User: The target is a regulatory protein from Streptomyces.

Target sequence: MTARERRALLDRRPAVTSWRRLLEAARREYSVSTESFEAQFESVFRESLHRLIGFLITAGARRVDAEDAVQMAFVELAHAWDSVTHPVAWVRRVSFRMWTKITARNHLYDLHDDLPESPQSNSSNDLVEKSQVVLFLRRLPPLQQTVMAFAYDGCSPLETAEATGMSTVNVRQNLHRARANLARILTAEGIC

Starting binder: MSRAKIIAALLLLLEPAVPSRKKRRKARSIIRDYYENGGDEEKLRKDVAAFLKSLDDDDDDDDD

Backbone model:
Amino acid sequence: MTARERRALLDRRPAVTSWRRLLEAARREYSVSTESFEAQFESVFRESLHRLIGFLITAGARRVDAEDAVQMAFVELAHAWDSVTHPVAWVRRVSFRMWTKITARNHLYDLHDDLPESPQSNSSNDLVEKSQVVLFLRRLPPLQQTVMAFAYDGCSPLETAEATGMSTVNVRQNLHRARANLARILTAEGIC
Amino acid sequence: MSRAKIIAALLLLLEPAVPSRKKRRKARSIIRDYYENGGDEEKLRKDVAAFLKSLDDDDDDDDD
Repeated sequence: MTARERRALLDRRPAVTSWRRLLEAARREYSVSTESFEAQFESVFRESLHRLIGFLITAGARRVDAEDAVQMAFVELAHAWDSVTHPVAWVRRVSFRMWTKITARNHLYDLHDDLPESPQSNSSNDLVEKSQVVLFLRRLPPLQQTVMAFAYDGCSPLETAEATGMSTVNVRQNLHRARANLARILTAEGIC
Repeated sequence: MSRAKIIAALLLLLEPAVPSRKKRRKARSIIRDYYENGGDEEKLRKDVAAFLKSLDDDDDDDDD
């Protein structure tokens, strides 16, 4: 699959039925996938896809890059399936790392080019709260935005450190600073 | 979007960064009260202001 073809798939709304194409991209054509494997992979995919895209957007990703990173993470999950004990946690960690590699290589010059776009193509339940969360997280310094995105997704400081390569102490320091900044923003929004 | 919903969204975002389990529960209850009790903006503002003051007073307190 060429880079143009991959981008075209990512520019389309991810169809929940596209998980079979991810399995094909993982080059599992030489082993017959069991119905149990396919059912389990589909379950993880359907459970996690939109949450992971939203998670990366809250961490600062553009939607296109988030969709690309999540797709690549699921391809890697299919490769590693037999060795992965906790697939949802694993694919979250890998999707974050894929996204940071994409951003570091291809968007270093353009880091402040795009605001995170509103997630306009998702379910209505996600749109209002996530739009506001993204706007506030963008006002934080990058490391604070990162650790807050993990915390908001339910990750412990230890899980955040493992995914980011930060020390657990550094994660907690950035969480403390992020809390102070968000409290200041909240005060400025007129709660006095 | 209303200012009250902006305040609720900010409190929801801030809550996971609060180290005290007791205070995290308080933040969630403030948000729940707002949505369950007809969207009383003045109560929300009062509760959030008191909550923020409590954060300043108890930063050296217990945490699990």

Model: All structures here are computed, and every change in binding reflects how a structure prediction model rates the interface, not a measurement.

User: What happens with Ile6Lys, Ile7Ala and Leu10Tyr in the binder's first helix?

Model: This variant is a poorer predicted binder, with no reliable placement on the target. Originally, Ile6 packs against the target's Phe136 and Glu189, Ile7 against Leu186, and Leu10 against Phe136, Ile185, Leu186 and Glu189. Adding charge, trimming a side chain and introducing a hydroxyl could each disturb this largely oily patch.

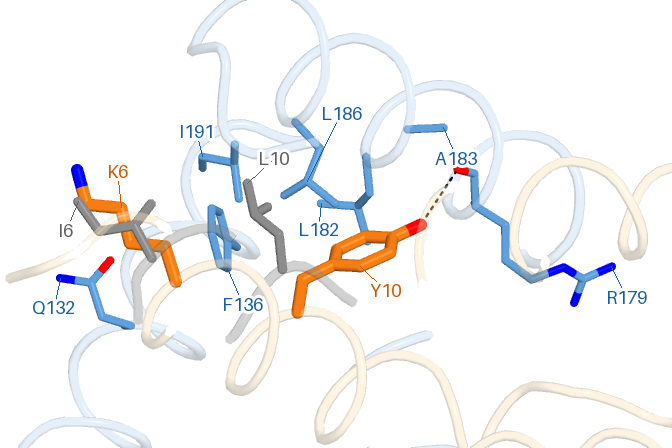
Leu10Tyr and Ile6Lys near Phe136, Leu186 and Ile191, with old side chains gray, new ones orange and target residues blue. Throughout, dashed lines are the polar contacts of just the one model drawn; the description keeps to bonds found in a majority of the models.

User: What about Lys5Glu, Leu10Phe and Leu12Glu?

Model: The calculation favors this variant, which becomes the working design. The binder shifts, and Phe10 lies against the target's Phe136, Leu182 and Leu186. Binder Arg3 and Ile6 gain contact with Ile191, while Ile6, Ile7 and Ala9 lose Glu189, Leu186 and Gln132, respectively. Position 5 still has no steady partner, and position 12 still grazes Tyr152. The ring may fill the hydrophobic patch better, but no single change can be credited.

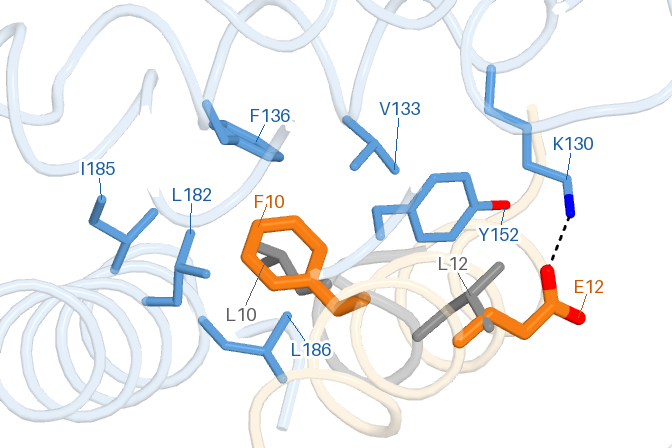
Leu10Phe and Leu12Glu with the target's Phe136, Tyr152, Leu182 and Leu186.

User: How does Leu55Ala, in the third helix, fare?

Model: It is predicted to be harmful, so Leu55 stays. The leucine has no steady target contact and alanine only brushes the target's Arg179, so the contacts do not explain the loss.

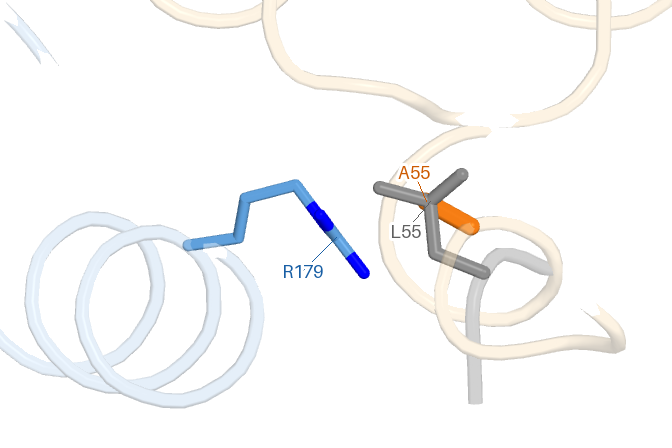
Leu55Ala beside the target's Arg179.

User: And Asp61Gln, in the binder's acidic tail?

Model: The change is predicted to be harmless but no help, and Asp61 stays. A glancing contact with the target's Arg172 disappears, as does binder Ile6's contact with Phe136. This tail charge seems to contribute little.

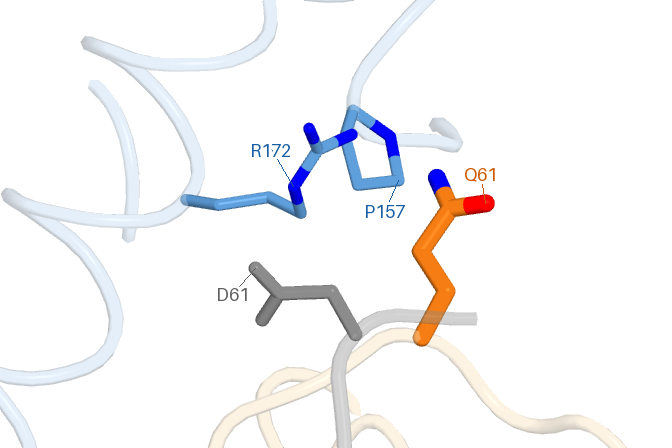
Asp61Gln with the target's Pro157 and Arg172.

User: What does Ile6Asn do alone?

Model: It gives a poorer predicted binder and is dropped. Ile6 rests on the target's Phe136 and Ile191, whereas asparagine only skims Gln132 and Phe136. Binder Arg45 also loses Cys192. A polar amide probably covers these nonpolar neighbors less well.

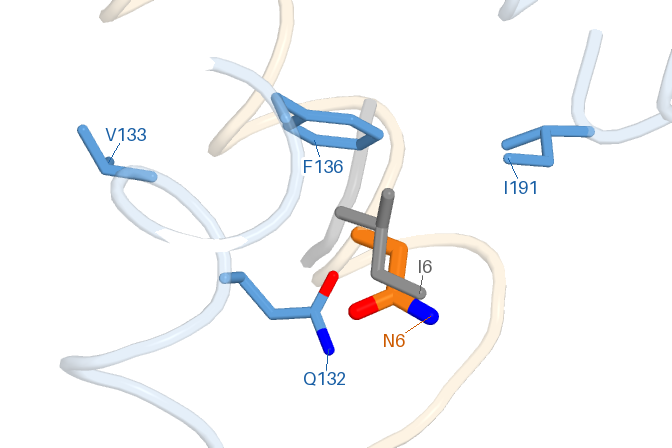
Ile6Asn among the target's Gln132, Phe136 and Ile191.

User: Suppose Phe10Asn, Glu12Lys and Val18Leu come together?

Model: The calculation strongly disfavors them, and none is kept. No dependable binding arrangement emerges. Replacing the ring that sits on the target's Phe136, Leu182 and Leu186 with a small polar group is a plausible cause. However, the charge reversal near Tyr152 or the larger loop residue near Arg179 could also contribute.

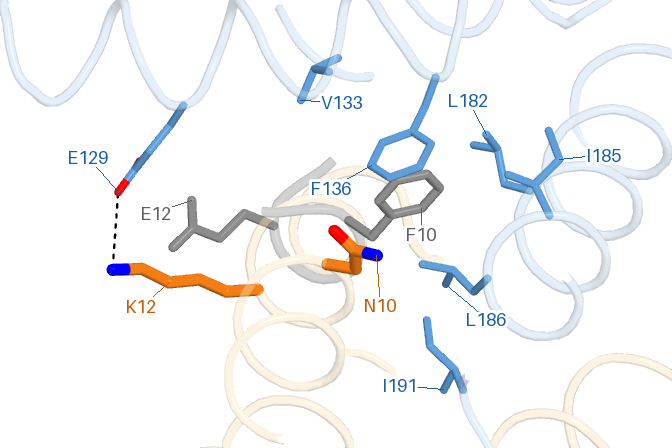
Phe10Asn and Glu12Lys with the target's Glu129, Phe136, Leu182 and Leu186.

User: What about Glu12Tyr by itself?

Model: This is a much poorer predicted binder, so Glu12 stays. Glutamate hardly touches the target's Tyr152, yet with tyrosine the model cannot place the binder confidently. That faint contact does not explain the drop; lost charge or added bulk might.

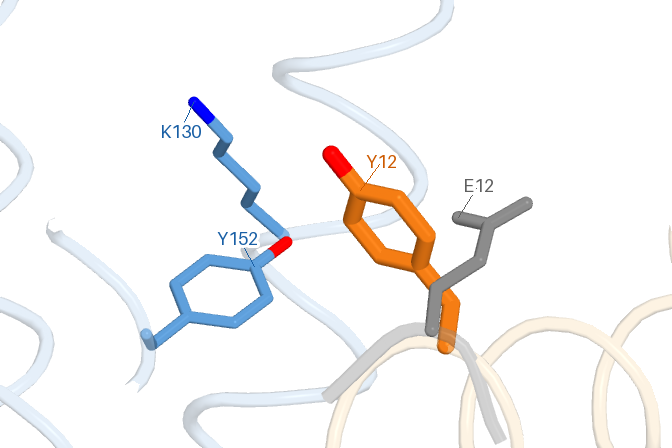
Glu12Tyr near the target's Lys130 and Tyr152.

User: And Glu12Asp?

Model: The calculation is essentially indifferent, and the working design keeps glutamate. Aspartate turns the light touch on the target's Tyr152 into a hydrogen bond, and binder Leu13 gains Leu182, without evident benefit. Both acids work here, suggesting that negative charge matters more than exact reach, perhaps because the target's Lys130 is nearby.

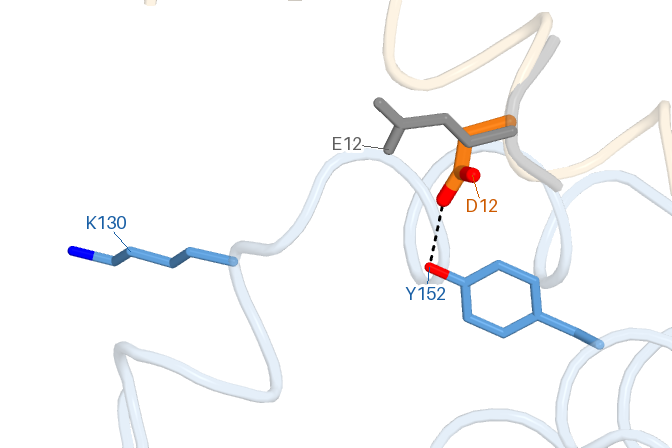
Glu12Asp near the target's Lys130 and Tyr152.

User: How does Ala17Thr, at the end of the first helix, turn out?

Model: It is predicted to be helpful and joins the working design. Threonine keeps alanine's packing against the target's Met148 and Arg179, along with the hydrogen bond from its own backbone to Arg179, and also reaches Leu175. The small branched side chain seems to fill space that alanine leaves empty.

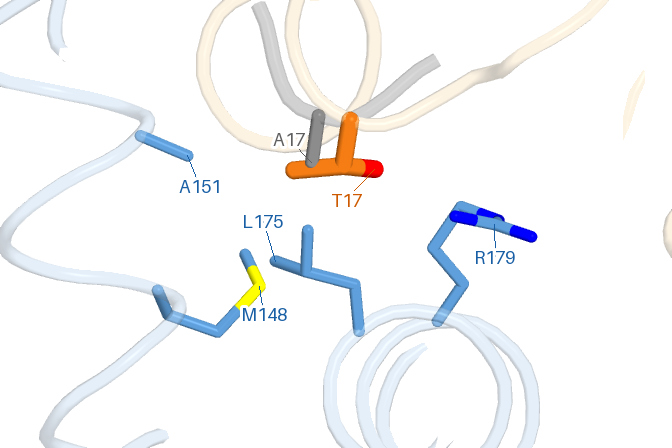
Ala17Thr among the target's Met148, Leu175 and Arg179.

User: What is the effect of Phe10Tyr?

Model: The calculation disfavors it, so Phe10 stays. Tyrosine retains the target's Phe136, Leu182 and Leu186 and hydrogen-bonds to the backbone of Ala183, but loses Val133. Binder Leu13 gains Phe136 while Leu14 loses Leu182. Accommodating a hydroxyl in this oily site may cost more than the new bond returns.

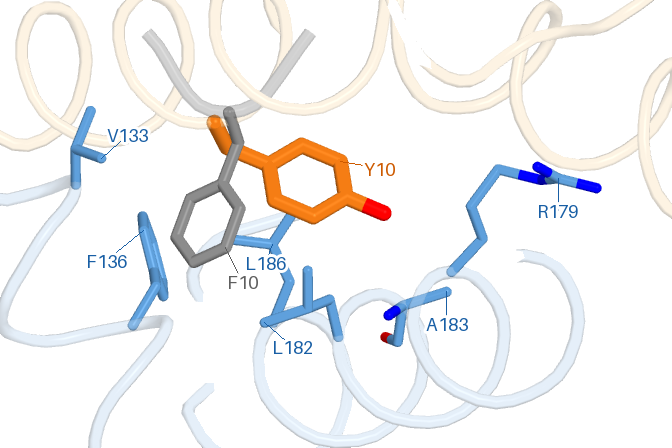
Phe10Tyr with the target's Val133, Phe136, Ala183 and Leu186.

User: What about Arg3His, Ala9Asp and Glu12Arg?

Model: Together they make a poorer predicted binder and are set aside. Arg3 hydrogen-bonds to the backbone of the target's Gly190 and Ile191 and packs on Ile191; the shorter histidine holds none of this. Positions 9 and 12 still just graze Val133 and Tyr152, and binder Leu13 gains Val133. Losing the arginine's grip is a likely cause, though the altered charges at 9 and 12 may matter too.

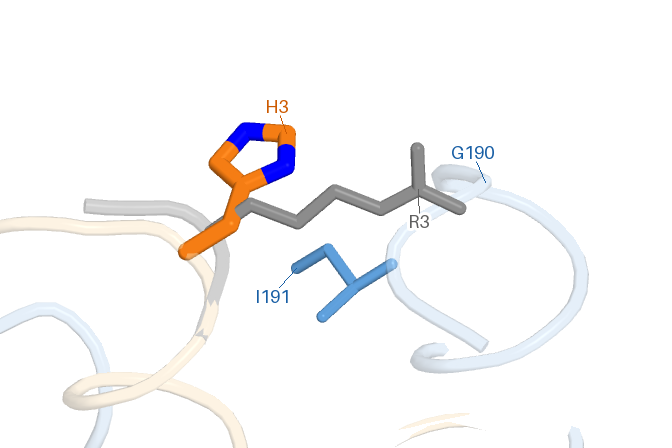
Arg3His beside the target's Gly190 and Ile191.

User: And Glu12Lys, Pro19Leu and Arg45Glu?

Model: This set is predicted to be very harmful and is not kept. The binder has no convincing position on the target. Beforehand, Arg45 in the third helix leans on the target's Cys192, while Glu12 and Pro19 brush Tyr152 and Arg179. Either charge reversal could be responsible, as could a loop loosened by losing proline.

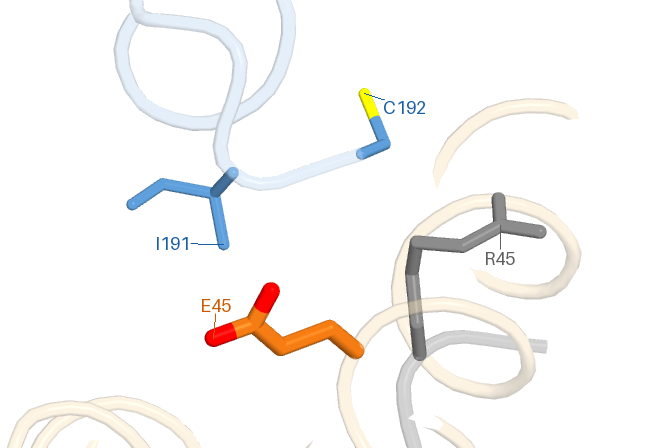
Arg45Glu near the target's Ile191 and Cys192.

User: How does Phe10Met do?

Model: It yields a better predicted binder and is carried into the working design. Methionine meets the same target residues as the ring, Val133, Phe136, Leu182 and Leu186, and binder Ile7 gains Cys192. Its flexible, nonpolar chain may follow the shape of this site more closely.

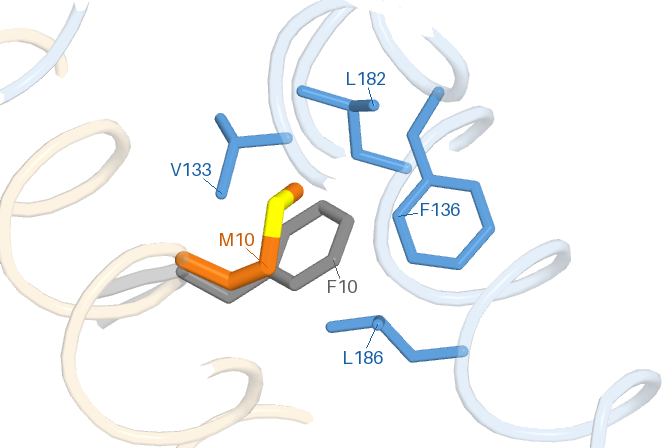
Phe10Met among the target's Val133, Phe136, Leu182 and Leu186.

User: What happens with Arg3Lys, Ile6Asp and Val48Ala?

Model: The variant is heavily disfavored by the calculation and discarded. Lys3 still touches the target's Ile191 but loses arginine's hydrogen bonds. Asp6 trades packing on Gln132 and Ile191 for a hydrogen bond to Gln132, and Ala48 scarcely reaches Cys192, where valine packs. Binder Met10 also loses Val133, while Leu13 gains Leu182. All three changes loosen contact with the target's C-terminal end, so the damage may be shared.

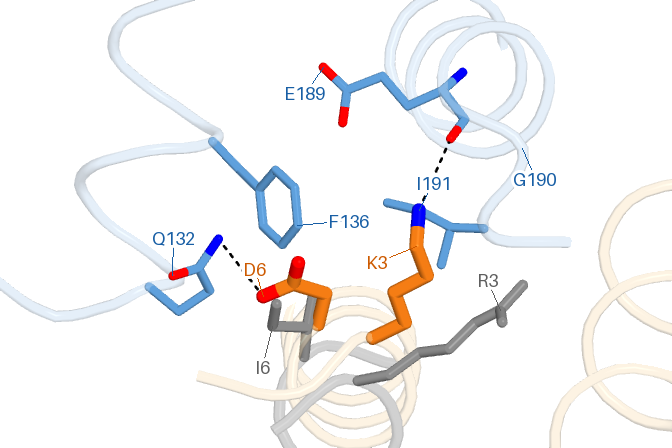
Ile6Asp and Arg3Lys with the target's Gln132, Gly190 and Ile191.

User: What about Thr17Tyr?

Model: Predicted binding is far poorer, so Thr17 stays. Threonine nestles among the target's Met148, Leu175 and Arg179, but with tyrosine no trustworthy complex is found. A site that accepts alanine and prefers threonine probably lacks room for a ring.

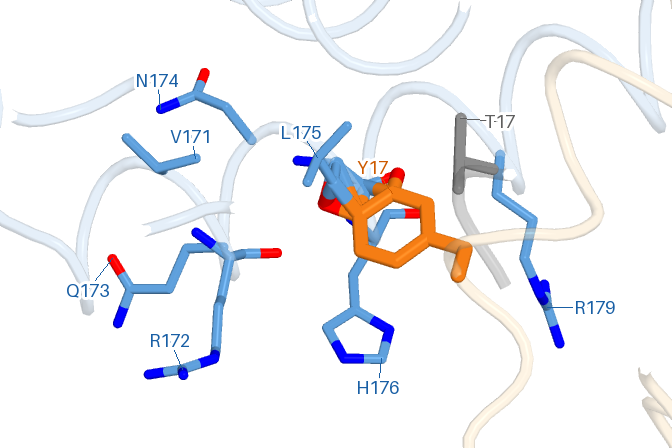
Thr17Tyr near the target's Leu175, His176 and Arg179.

User: And Ala9Gly, Glu12Leu and Leu13Gln?

Model: The calculation comes out strongly against this variant, which is dropped. Its placement is uncertain. Glutamine puts a polar group where Leu13 packs against the target's Leu137, Met148 and Tyr152. Glycine may also weaken the helix beside Val133, and Leu12 removes the acid near Tyr152. These effects cannot be separated.

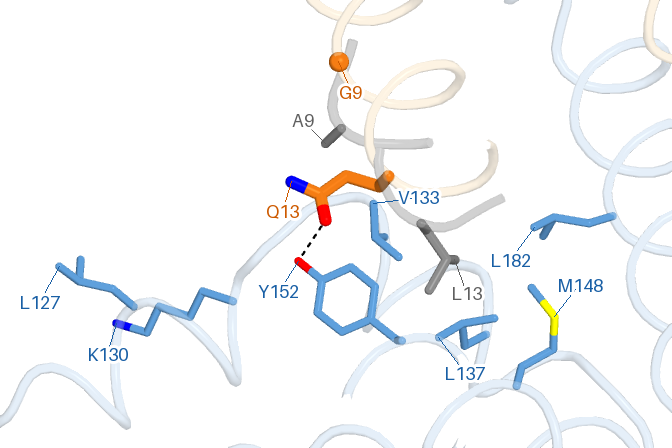
Leu13Gln and Ala9Gly with the target's Val133, Leu137, Met148 and Tyr152.

User: Which design is best overall?

Model: The one carrying Lys5Glu, Leu10Met, Leu12Glu and Ala17Thr. It is a far better predicted binder than the start, with a confidently modelled interface.

Final sequence: MSRAEIIAAMLELLEPTVPSRKKRRKARSIIRDYYENGGDEEKLRKDVAAFLKSLDDDDDDDDD

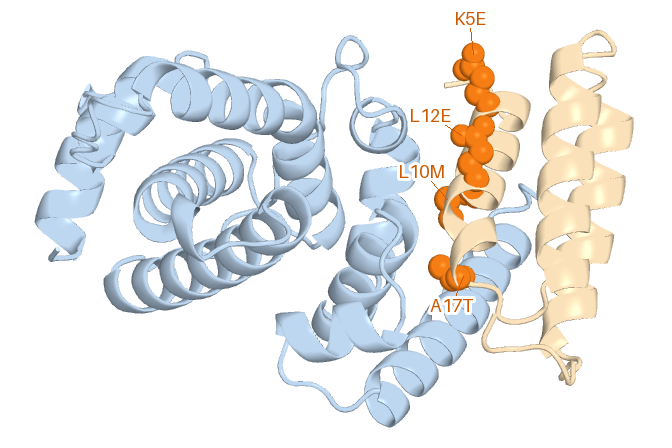
The final complex, with the target pale blue, the binder pale orange and side chains that differ from the start as orange spheres.

User: What does this target want from a binder?

Model: The predictions favor a helix with a largely hydrophobic face. At binder position 10, methionine does best against the target's Val133, Phe136, Leu182 and Leu186. Ile6 and Ile7 cover Ile191, Leu13 and Pro16 lie against Tyr152 and its neighbors, and Leu14 meets Arg179 and Leu182. Position 17 suits a compact threonine reaching Leu175.

At the edges, the favored design has Arg3 bonding to the backbone of the target's Gly190 and Ile191, and an acid at position 12. Its third helix sets Arg45 and Val48 on Cys192 and Leu52 on Ala183. Most of these supporting residues are never changed alone, so their individual importance is less certain.

The predictions argue against asparagine at 6, a polar group at 10, tyrosine at 12 or 17, and trimming Leu55 to alanine. An extra hydrogen bond is not enough to improve predicted binding; close nonpolar fit appears to count for more.